Mutating an antibody against a Lactococcus bacteriocin immunity protein

The target, a bacteriocin immunity protein from Lactococcus or one domain of it: MKKQNQKQFETELLEKINYLLSIDITPKESDALLLAKKQLETSTYLPRVISDLKMTLTPLAIKQTLTKEVSDFYRFINKSNSGNKNLGGGLISSWGPMF

The starting antibody Fv, with heavy chain (HC) and light chain (LC): VH: QVQLQQPGAELVKPGASVKLSCKASGYTNNYFIMNWVKQRPGQGLEWIGNVFMKYGIPNYNEKFKNKATLTVDTSSSTAYMQLSSLTSDDSAFYYCVRFRYDGPSYWGQGTLVTVSA VL: EIVMTQAAPSVPVTPGESVSISCRSSKSLVFIEGITPLNWFLQRPGQSPQLLIYRVSLRHSGVPDRFSGSGSETAFTLRTSRVEAEDVGVYYCMQSLQPPPTFGSGTKLELK

Backbone model:
């Protein structure tokens, strides 16, 4: 069950990343999403993927320079990360400072 | 203004290869995706693949992995598609297409490839 | 991969008539709340495709307001009112959410 839920989330995450990479977005957004895509395709530890995404996207969100679609994606990963304690294949209730 | 320029036609022999071009203009950088679409006369549309223009990273429809090779010349903002081992089934219009937030909004004029002995 | 179905291969019309064209997807096309990458385009005889509607209901720049789109998650409709001779051609729906992007088989609008 828990491995299935994480696998489903990783699949959904990759699908959303592939969509965003199929449209015009900014260079910084493109580079962050390409890294995340490669990480997911090579089975990188999911909290690392999320952390790397946030490291790039959060400053852009604060400056309100995110493309609309990427802004919606940023809110999606923040919602999923903070509210789903079954992510990451364990009893992790949050990936914030713990990671 | 974004514009995609393709040559109008290519006449080629069975078994040969052809390299189709699509020159993008109206951009200041190459951070965008170029898509390729096949249409046989009187038939539907098939997505062949795309390429990320900045880094030359291709993605292929599984149906076309052994038929098409997608490359870029970043300095000229030109995408290329090479079609190999041509057969009559490859006779078609081939479009380059930009997929933006507003969908497939920019289509090239298409290149008609005719494979004839 | 997501299958796009246009059940009607052709629709005969008289100029000035209103017409609707339907499209269904095998899977929800919702990306995230408020974004559904379902597109409609027209290919007139001898021409390259021309985008009409994106994200279900938004008209592309320069498209007449007689064209409108509607629908939800898996079922979509393109409507055109007061059909003109220049509206003749094949109308395709297309999903751009999930690679490979896939197309409906087309619905040809023919003058009677």
């Amino acid at each position: 069950m828990k491995k299935q839920n994480q696998k489903q989330f990783e699949t959904e995450l990759l699908e959303k990343i592939n969509y965003l990479l199929s449209i015009d977005i900014t260079p910084k957004e493109s580079d962050a999403l390409l890294l995340a895509k490669k990480q997911l395709e090579t089975s990188t530890y999911l909290p690392r993927v999320i952390s790397d995404l946030k490291m790039t996207l959060t400053p852009l969100a604060i400056k309100q320079t995110l493309t609309k679609e990427v802004s919606d994606f940023y809110r999606f990963i923040n919602k999923s990360n903070s509210g789903n304690k079954n992510l990451g294949g364990g009893l992790i209730s949050s990936w914030g400072p713990m990671f | 203004q974004v514009q995609l320029q393709q040559p109008g036609a290519e006449l080629v022999k069975p078994g040969a290869s052809v390299k189709l071009s699509c020159k993008a203009s109206g951009y200041t950088n190459n951070y965008f995706i170029m898509n390729w679409v096949k249409q046989r006369p009187g038939q539907g549309l098939e997505w062949i693949g795309n390429v990320f223009m900045k880094y030359g990273i291709p993605n292929y429809n599984e149906k076309f992995k052994n038929k098409a090779t997608l490359t870029v010349d970043t300095s000229s903002s030109t995408a290329y598609m090479q079609l190999s081992s041509l057969t009559s089934d490859d006779s078609a219009f081939y479009y380059c297409v930009r997929f933006r937030y507003d969908g497939p909004s920019y289509w090239g004029q298409g290149t008609l490839v005719t494979v004839s002995a | 991969e997501i299958v796009m179905t246009q059940a009607a291969p052709s629709v005969p019309v008289t100029p000035g008539e209103s017409v609707s064209i339907s499209c269904r997807s095998s899977k929800s096309l919702v990306f995230i709340e408020g974004i559904t990458p379902l597109n409609w385009f027209l290919q007139r005889p001898g021409q390259s495709p021309q985008l009409l509607i994106y994200r279900v209901s938004l008209r592309h720049s320069g498209v007449p307001d007689r064209f409108s789109g509607s629908g939800s998650e898996t079922a979509f409709t393109l409507r055109t009112s007061r059909v003109e001779a220049e509206d003749v051609g094949v109308y395709y729906c297309m999903q751009s959410l999930q690679p490979p992007p896939t197309f409906g088989s087309g619905t040809k609008l023919e003058l009677k």

The site combines helical target residues, including E15, K16, N18, Y19, L21, S22, P27, D31 and E69, with a loop running from I23 to T26. At the start, LC F31, P37 and L97 gather around target Y19, while HC Y31, I33, F52 and Y55 lie along the stretch from L21 to L34. Salt bridges join HC R98 and R100 to D24, LC K27 to E15, and LC R55 to E69.

Numbering is sequential along each chain, and residues without an HC or LC label belong to the target. All structures and outcomes here are model predictions, so experiments might show different effects on binding.

1. Q: What does LC S96H, in CDR-L3, do to the starting design? A: It leaves the score about level. The serine only grazes Y19 and S22, whereas the histidine packs against Y19, and HC R100 adds packing on D24. The extra contact brings no clear advantage, so the starting design remains the current lead.

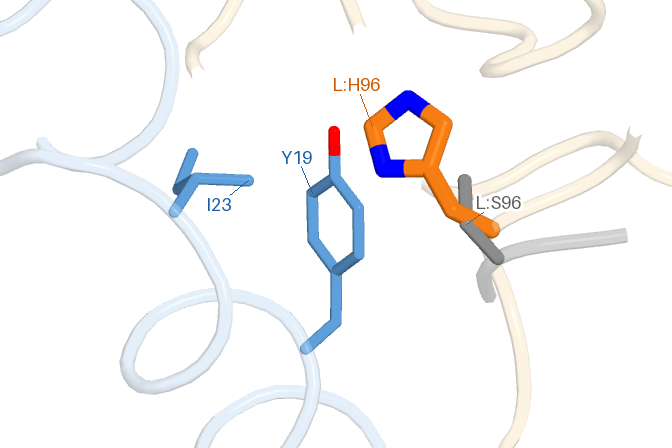
LC S96H near target Y19 and I23, with the old side chain in gray, the new one in orange and target residues in blue. The close-ups each come from a single predicted structure, whose polar contacts are dashed; a bond that most other predictions lack is treated as absent in the text.

2. Q: How does HC F32Y, which adds a hydroxyl to a ring in CDR-H1, compare? A: The variant is on a par with the current lead and is not kept. Both rings merely brush D24, and the hydroxyl finds no partner on the target. Elsewhere, LC I35 picks up a contact with D72.

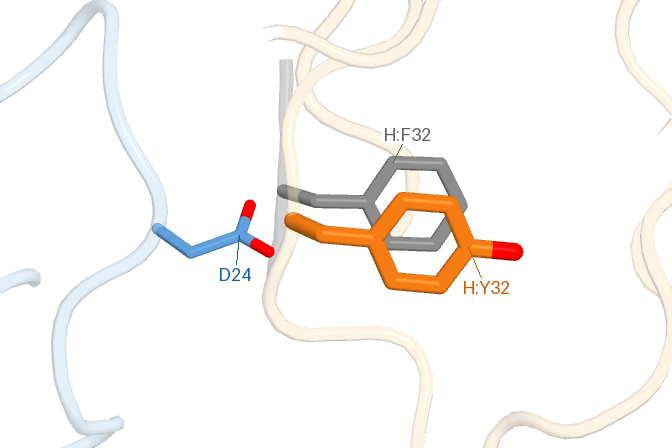
HC F32Y beside target D24.

3. Q: What if a small amide replaces that ring, in HC F32N? A: Again the score is about even, and the lead stands. Asparagine also just skims D24. The HC R100 salt bridge to D24 goes, while the HC I33 backbone gains a hydrogen bond to it, HC F52 meets L21 and LC I35 meets D72. These shifts may offset each other, and the ring seems dispensable.

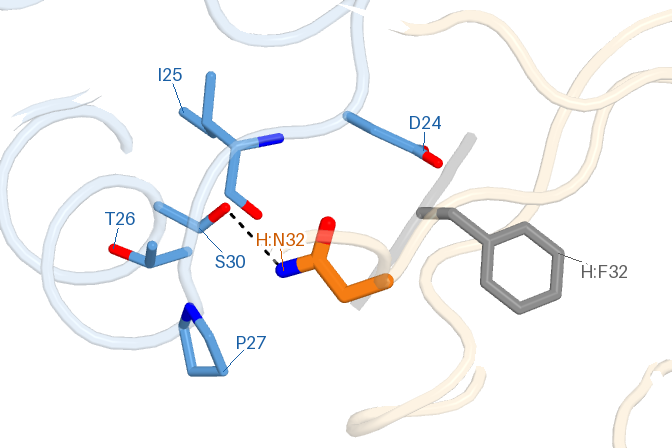
HC F32N with target D24, I25, T26, P27 and S30.

4. Q: What comes of HC F99R, in CDR-H3? A: This variant is far inferior by the score and is dropped. The phenylalanine lies lightly against S22, I23 and D24; with arginine, the model cannot place the antibody reliably. A third consecutive arginine may crowd the loop with charge, or the ring may be needed to support it, but there are no new contacts to check.

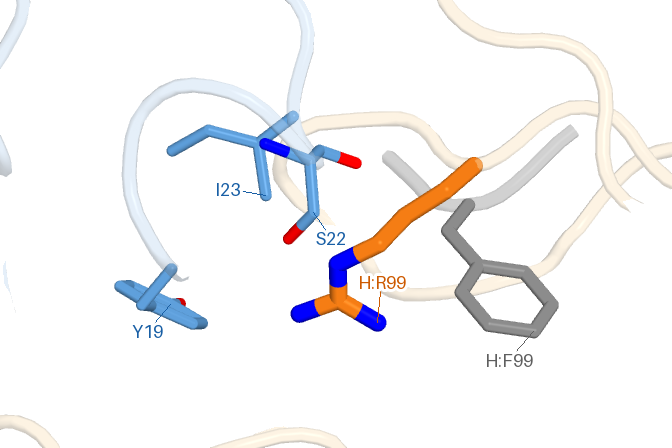
HC F99R near target Y19, S22 and I23.

5. Q: How does leucine fare in CDR-L3, as LC S96L? A: By the score it is greatly inferior, and the serine stays. Where serine sits close to Y19 and S22, leucine yields no trustworthy complex. Since histidine fits here, size alone is an unlikely cause; a branched, wholly nonpolar side chain may suit the spot poorly.

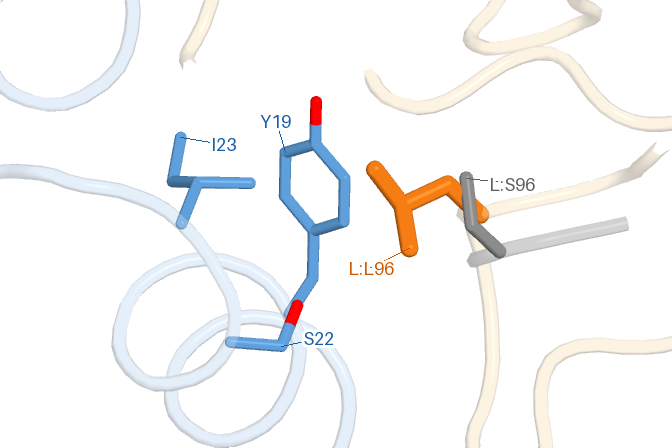
LC S96L near target Y19, S22 and I23.

6. Q: And the next position along, with LC L97Y? A: The variant is superior by the score and becomes the current lead. Both side chains pack on Y19, but a flat aromatic ring plausibly matches that tyrosine better. The heavy chain also resettles: HC I33 gains packing on I23 and a backbone hydrogen bond to D24, and HC Y101 reaches E69. Meanwhile HC Y31 leaves S30, HC F52 leaves L34 and HC Y55 loses its hydrogen bond to D31, so the effect may extend well beyond the ring.

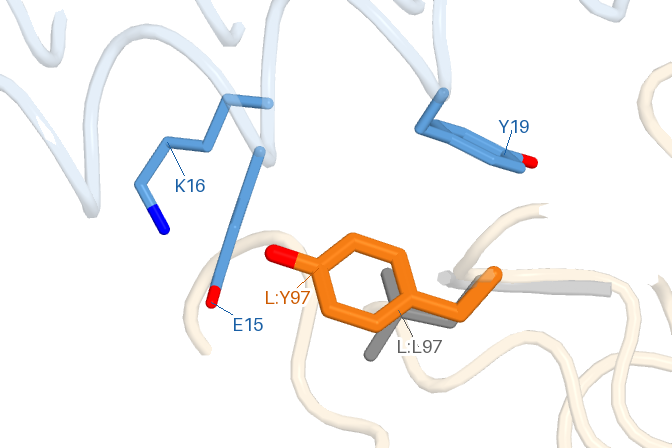
LC L97Y with target E15, K16 and Y19.

7. Q: What does LC S96H do with LC Y97 as its neighbor? A: Here it is inferior by the score and is set aside. Histidine again packs on Y19, and the hydrogen bond from LC Q98 moves from the backbone of E15 to its side chain. Two adjacent rings may nudge the loop, though these contacts do not establish the cause.

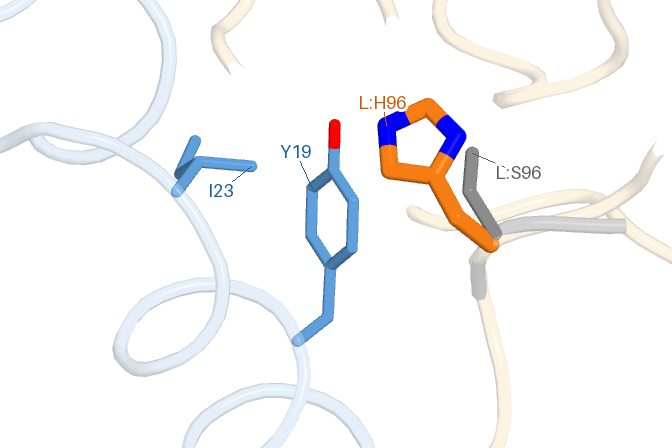
LC S96H beside target Y19 and I23.

8. Q: What happens with a shorter side chain, in LC Y97V? A: The score marks it as far inferior, so tyrosine is retained. Valine hardly reaches E15 or Y19, and HC I33 loses its hold on S22, I23 and D24. Renewed contacts from HC F52 and Y55 around D31 and L34 do not compensate. The position apparently needs enough length to lie against Y19, which leucine and tyrosine both have.

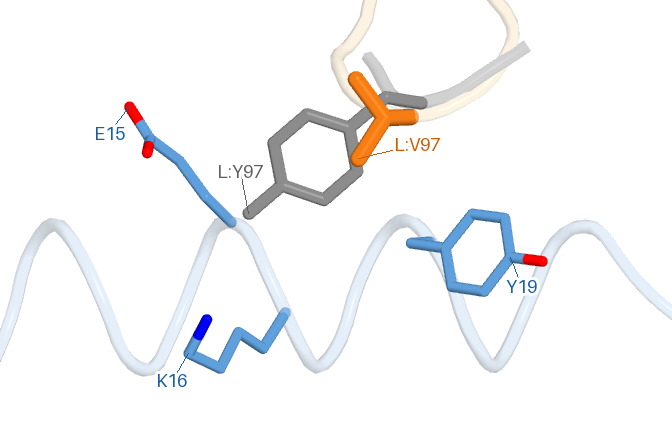
LC Y97V with target E15, K16 and Y19.

9. Q: How does HC Y101I, in CDR-H3, turn out? A: It is inferior to the current lead by the score and goes no further. Tyrosine packs on E69, while isoleucine packs on both E69 and I23. HC F52 gains S30 and HC Y55 bonds to D31, but LC I32 loses F76. Pressing a purely nonpolar group against a carboxylate may carry a cost.

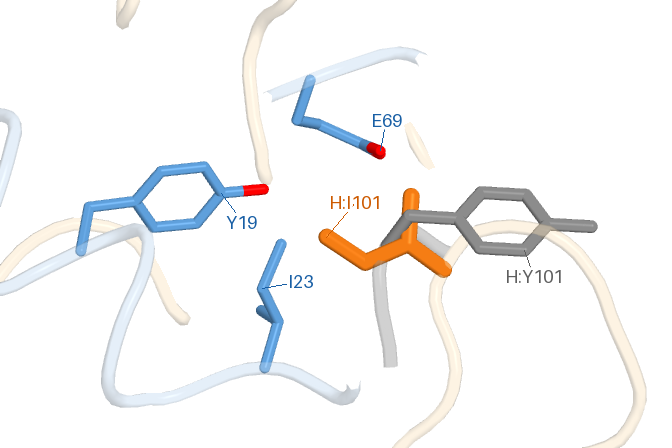
HC Y101I among target Y19, I23 and E69.

10. Q: What about a polar ring there, with HC Y101H? A: The two designs score much alike, and the lead is unchanged. Histidine trades the tyrosine's packing on E69 for a hydrogen bond to it. That is a natural pairing for an acidic side chain, but it seems worth no more than the contact it replaces.

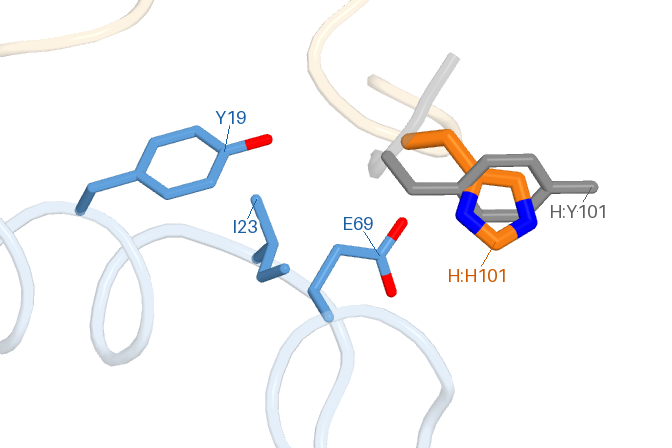
HC Y101H among target Y19, I23 and E69.

11. Q: And proline, in HC Y101P? A: It is neither superior nor inferior by the score, so tyrosine stays. Proline packs on I23 and leaves E69 alone. HC Y31 regains S30, while HC I33 gives up I23 and its backbone bond to D24. Contact with E69 thus looks optional here, and proline may avoid isoleucine's penalty by staying clear of the charge.

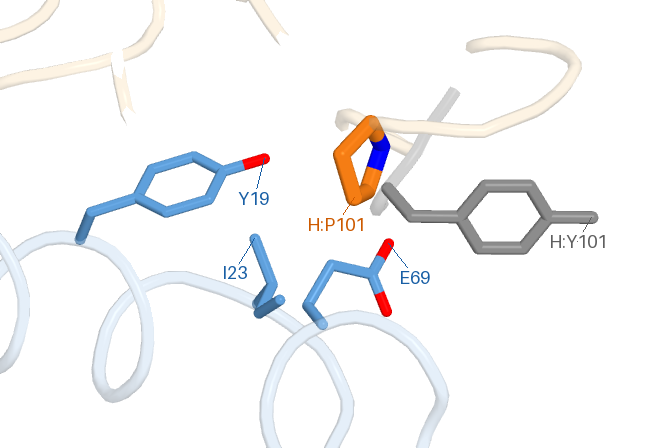
HC Y101P among target Y19, I23 and E69.

12. Q: What follows from HC I33R, which brings a charge into CDR-H1? A: Superior by the score, this variant takes over as the current lead. Isoleucine packs on S22 and I23 and bonds to D24 through its backbone, whereas arginine only brushes L21. HC Y101 also loses E69. The contacts do not explain the gain, although a positive charge might suit a surface bearing several acidic residues.

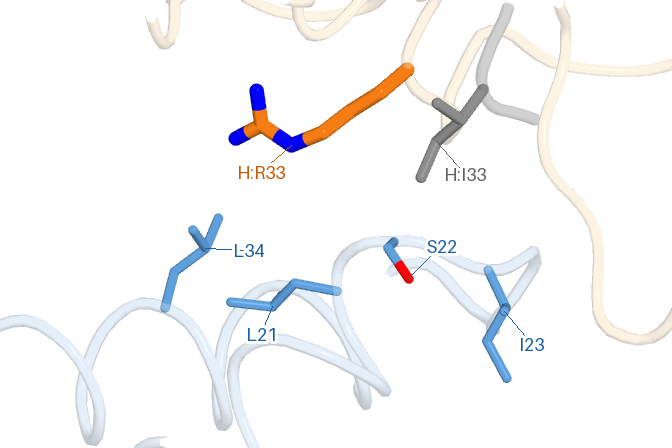
HC I33R with target L21, S22, I23 and L34.

13. Q: How does HC F32Y behave next to HC R33? A: The score barely moves, and the mutation is not adopted. Either ring makes only glancing contact with D24, and nothing else shifts. This position seems to contribute little directly to the interface.

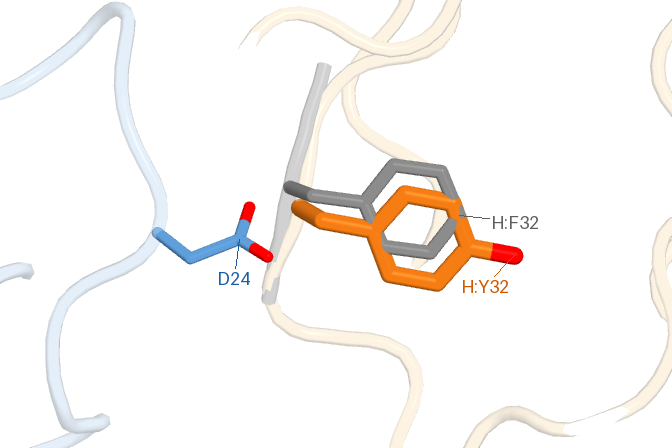
HC F32Y next to target D24.

14. Q: What is the effect of LC Y97P in CDR-L3? A: The variant is inferior by a wide margin and is discarded. The tyrosine that packs on Y19 is gone, and no dependable binding pose emerges. Like valine, proline is probably too short, and it may also distort a loop that already holds three prolines.

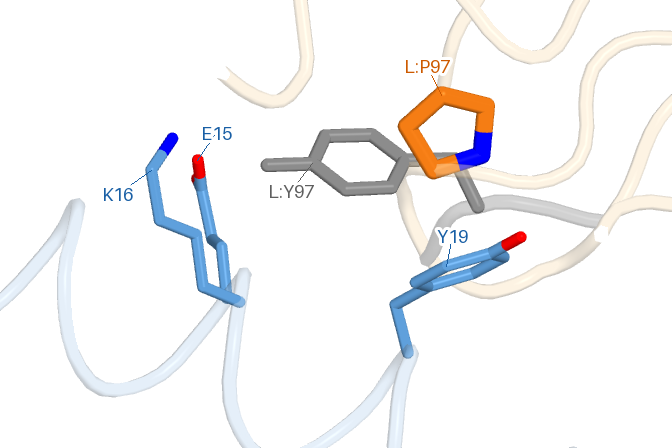
LC Y97P near target E15, K16 and Y19.

15. Q: Where does LC Q98L, one residue further on, leave the design? A: It roughly ties with the current lead, which keeps its glutamine. Glutamine packs on E15 and hydrogen-bonds to its backbone; leucine preserves only the packing. That suggests the fit against E15 matters more than the bond.

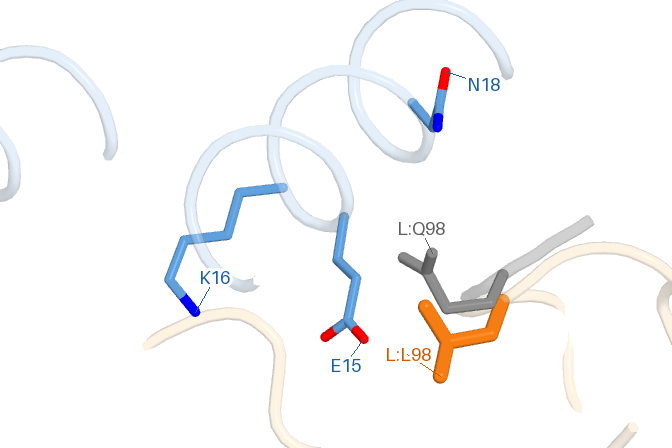
LC Q98L with target E15, K16 and N18.

16. Q: What does HC K54Y do in CDR-H2? A: The score rates it superior, and it is carried forward as the current lead. Lysine has no stable contact with the target, while tyrosine packs on P27, and aromatic rings commonly sit well against proline. HC Y31 also gains T26, HC Y55 packs on D31, and HC R33 hydrogen-bonds to the L21 backbone. The ring plausibly helps seat this whole side of the interface.

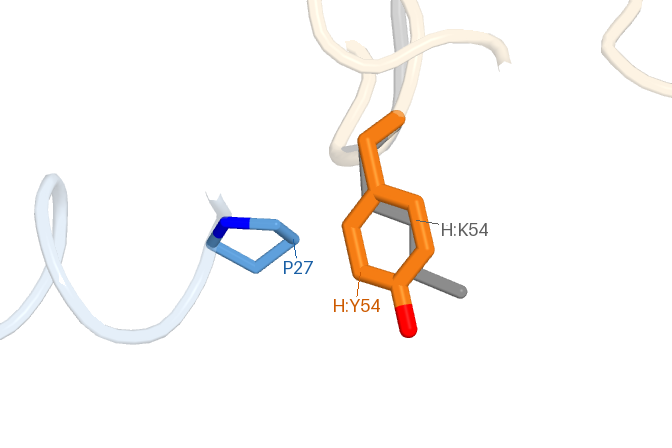
HC K54Y at target P27, with the old binder laid onto the new pose.

17. Q: How does LC S96H fare with HC R33 and Y54 in place? A: It comes out about equal by the score and is not kept. Histidine packs on Y19 and makes a backbone hydrogen bond to S22, while LC Y97 gains E15 and LC Q98 bonds to N18. A richer set of contacts need not mean stronger predicted binding.

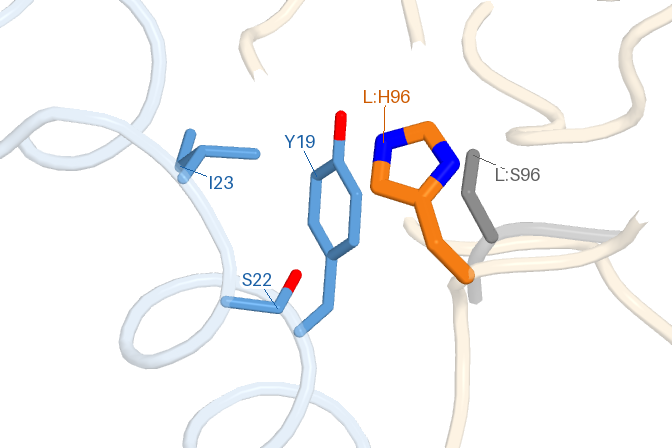
LC S96H with target Y19, S22 and I23.

18. Q: What results from LC Q98H in CDR-L3? A: It is markedly inferior by the score, and glutamine remains. Histidine loses both the packing and the hydrogen bond at E15, scarcely touching it. Across the interface, HC Y54 leaves P27 and HC Y55 leaves D31, despite new contacts from HC R33 to D24 and from LC I32 and I35 to F76 and D72. Since leucine is tolerated, the rigid ring may fit badly against E15 and tilt the antibody.

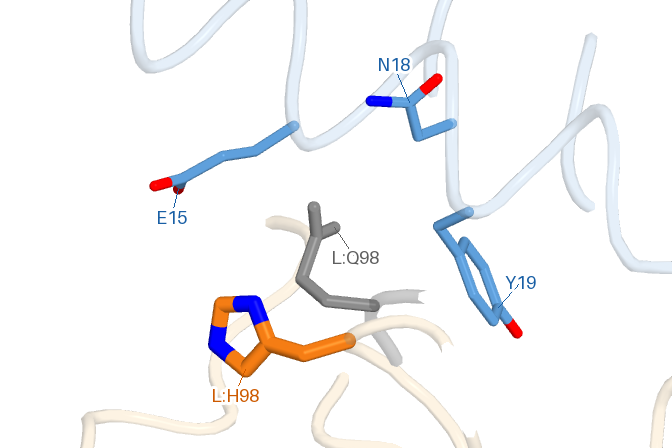
LC Q98H with target E15, N18 and Y19.

The best design overall is variant 16, which combines LC L97Y, HC I33R and HC K54Y. It is far superior to the start by the score, and its interface is predicted with confidence.

Its sequence: VH: QVQLQQPGAELVKPGASVKLSCKASGYTNNYFRMNWVKQRPGQGLEWIGNVFMYYGIPNYNEKFKNKATLTVDTSSSTAYMQLSSLTSDDSAFYYCVRFRYDGPSYWGQGTLVTVSA VL: EIVMTQAAPSVPVTPGESVSISCRSSKSLVFIEGITPLNWFLQRPGQSPQLLIYRVSLRHSGVPDRFSGSGSETAFTLRTSRVEAEDVGVYYCMQSYQPPPTFGSGTKLELK

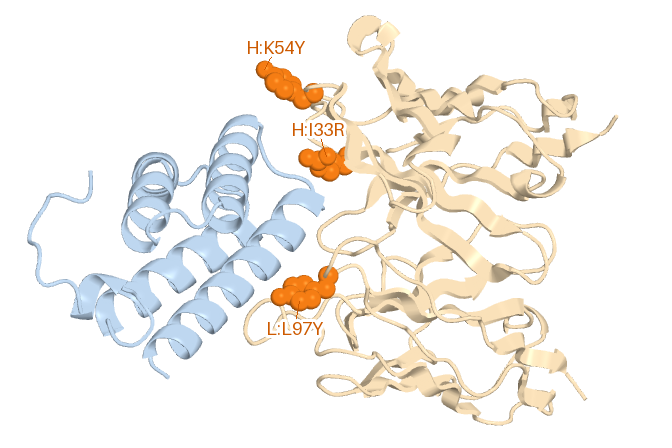
The whole final complex, with the target in pale blue, the binder in pale orange and the side chains that differ from the start as orange spheres.

What, then, does this target want from a binder? The predictions favor aromatic packing at two places. One is Y19, met by LC F31, P37 and Y97, where tyrosine does better than leucine at LC 97. The other is P27, covered by HC Y31, Y54 and Y55, the last also hydrogen-bonding to D31. Between them, arginine is preferred to isoleucine at HC 33, where in the best design it packs on L21 and S22 and bonds to the L21 backbone.

The modelled interface also answers acidic residues with positive charges: HC R98 and R100 at D24, LC K27 at E15 and LC R55 at E69, though none of these is mutated here. LC 98 favors a side chain that can pack on E15, either glutamine or leucine. HC 32 is permissive, and HC 101 accepts tyrosine, histidine or proline.

The predictions argue against valine or proline at LC 97, histidine at LC 98, leucine at LC 96, arginine at HC 99 and, less strongly, isoleucine at HC 101. They favor leaving serine at LC 96, where histidine adds contacts but at best breaks even.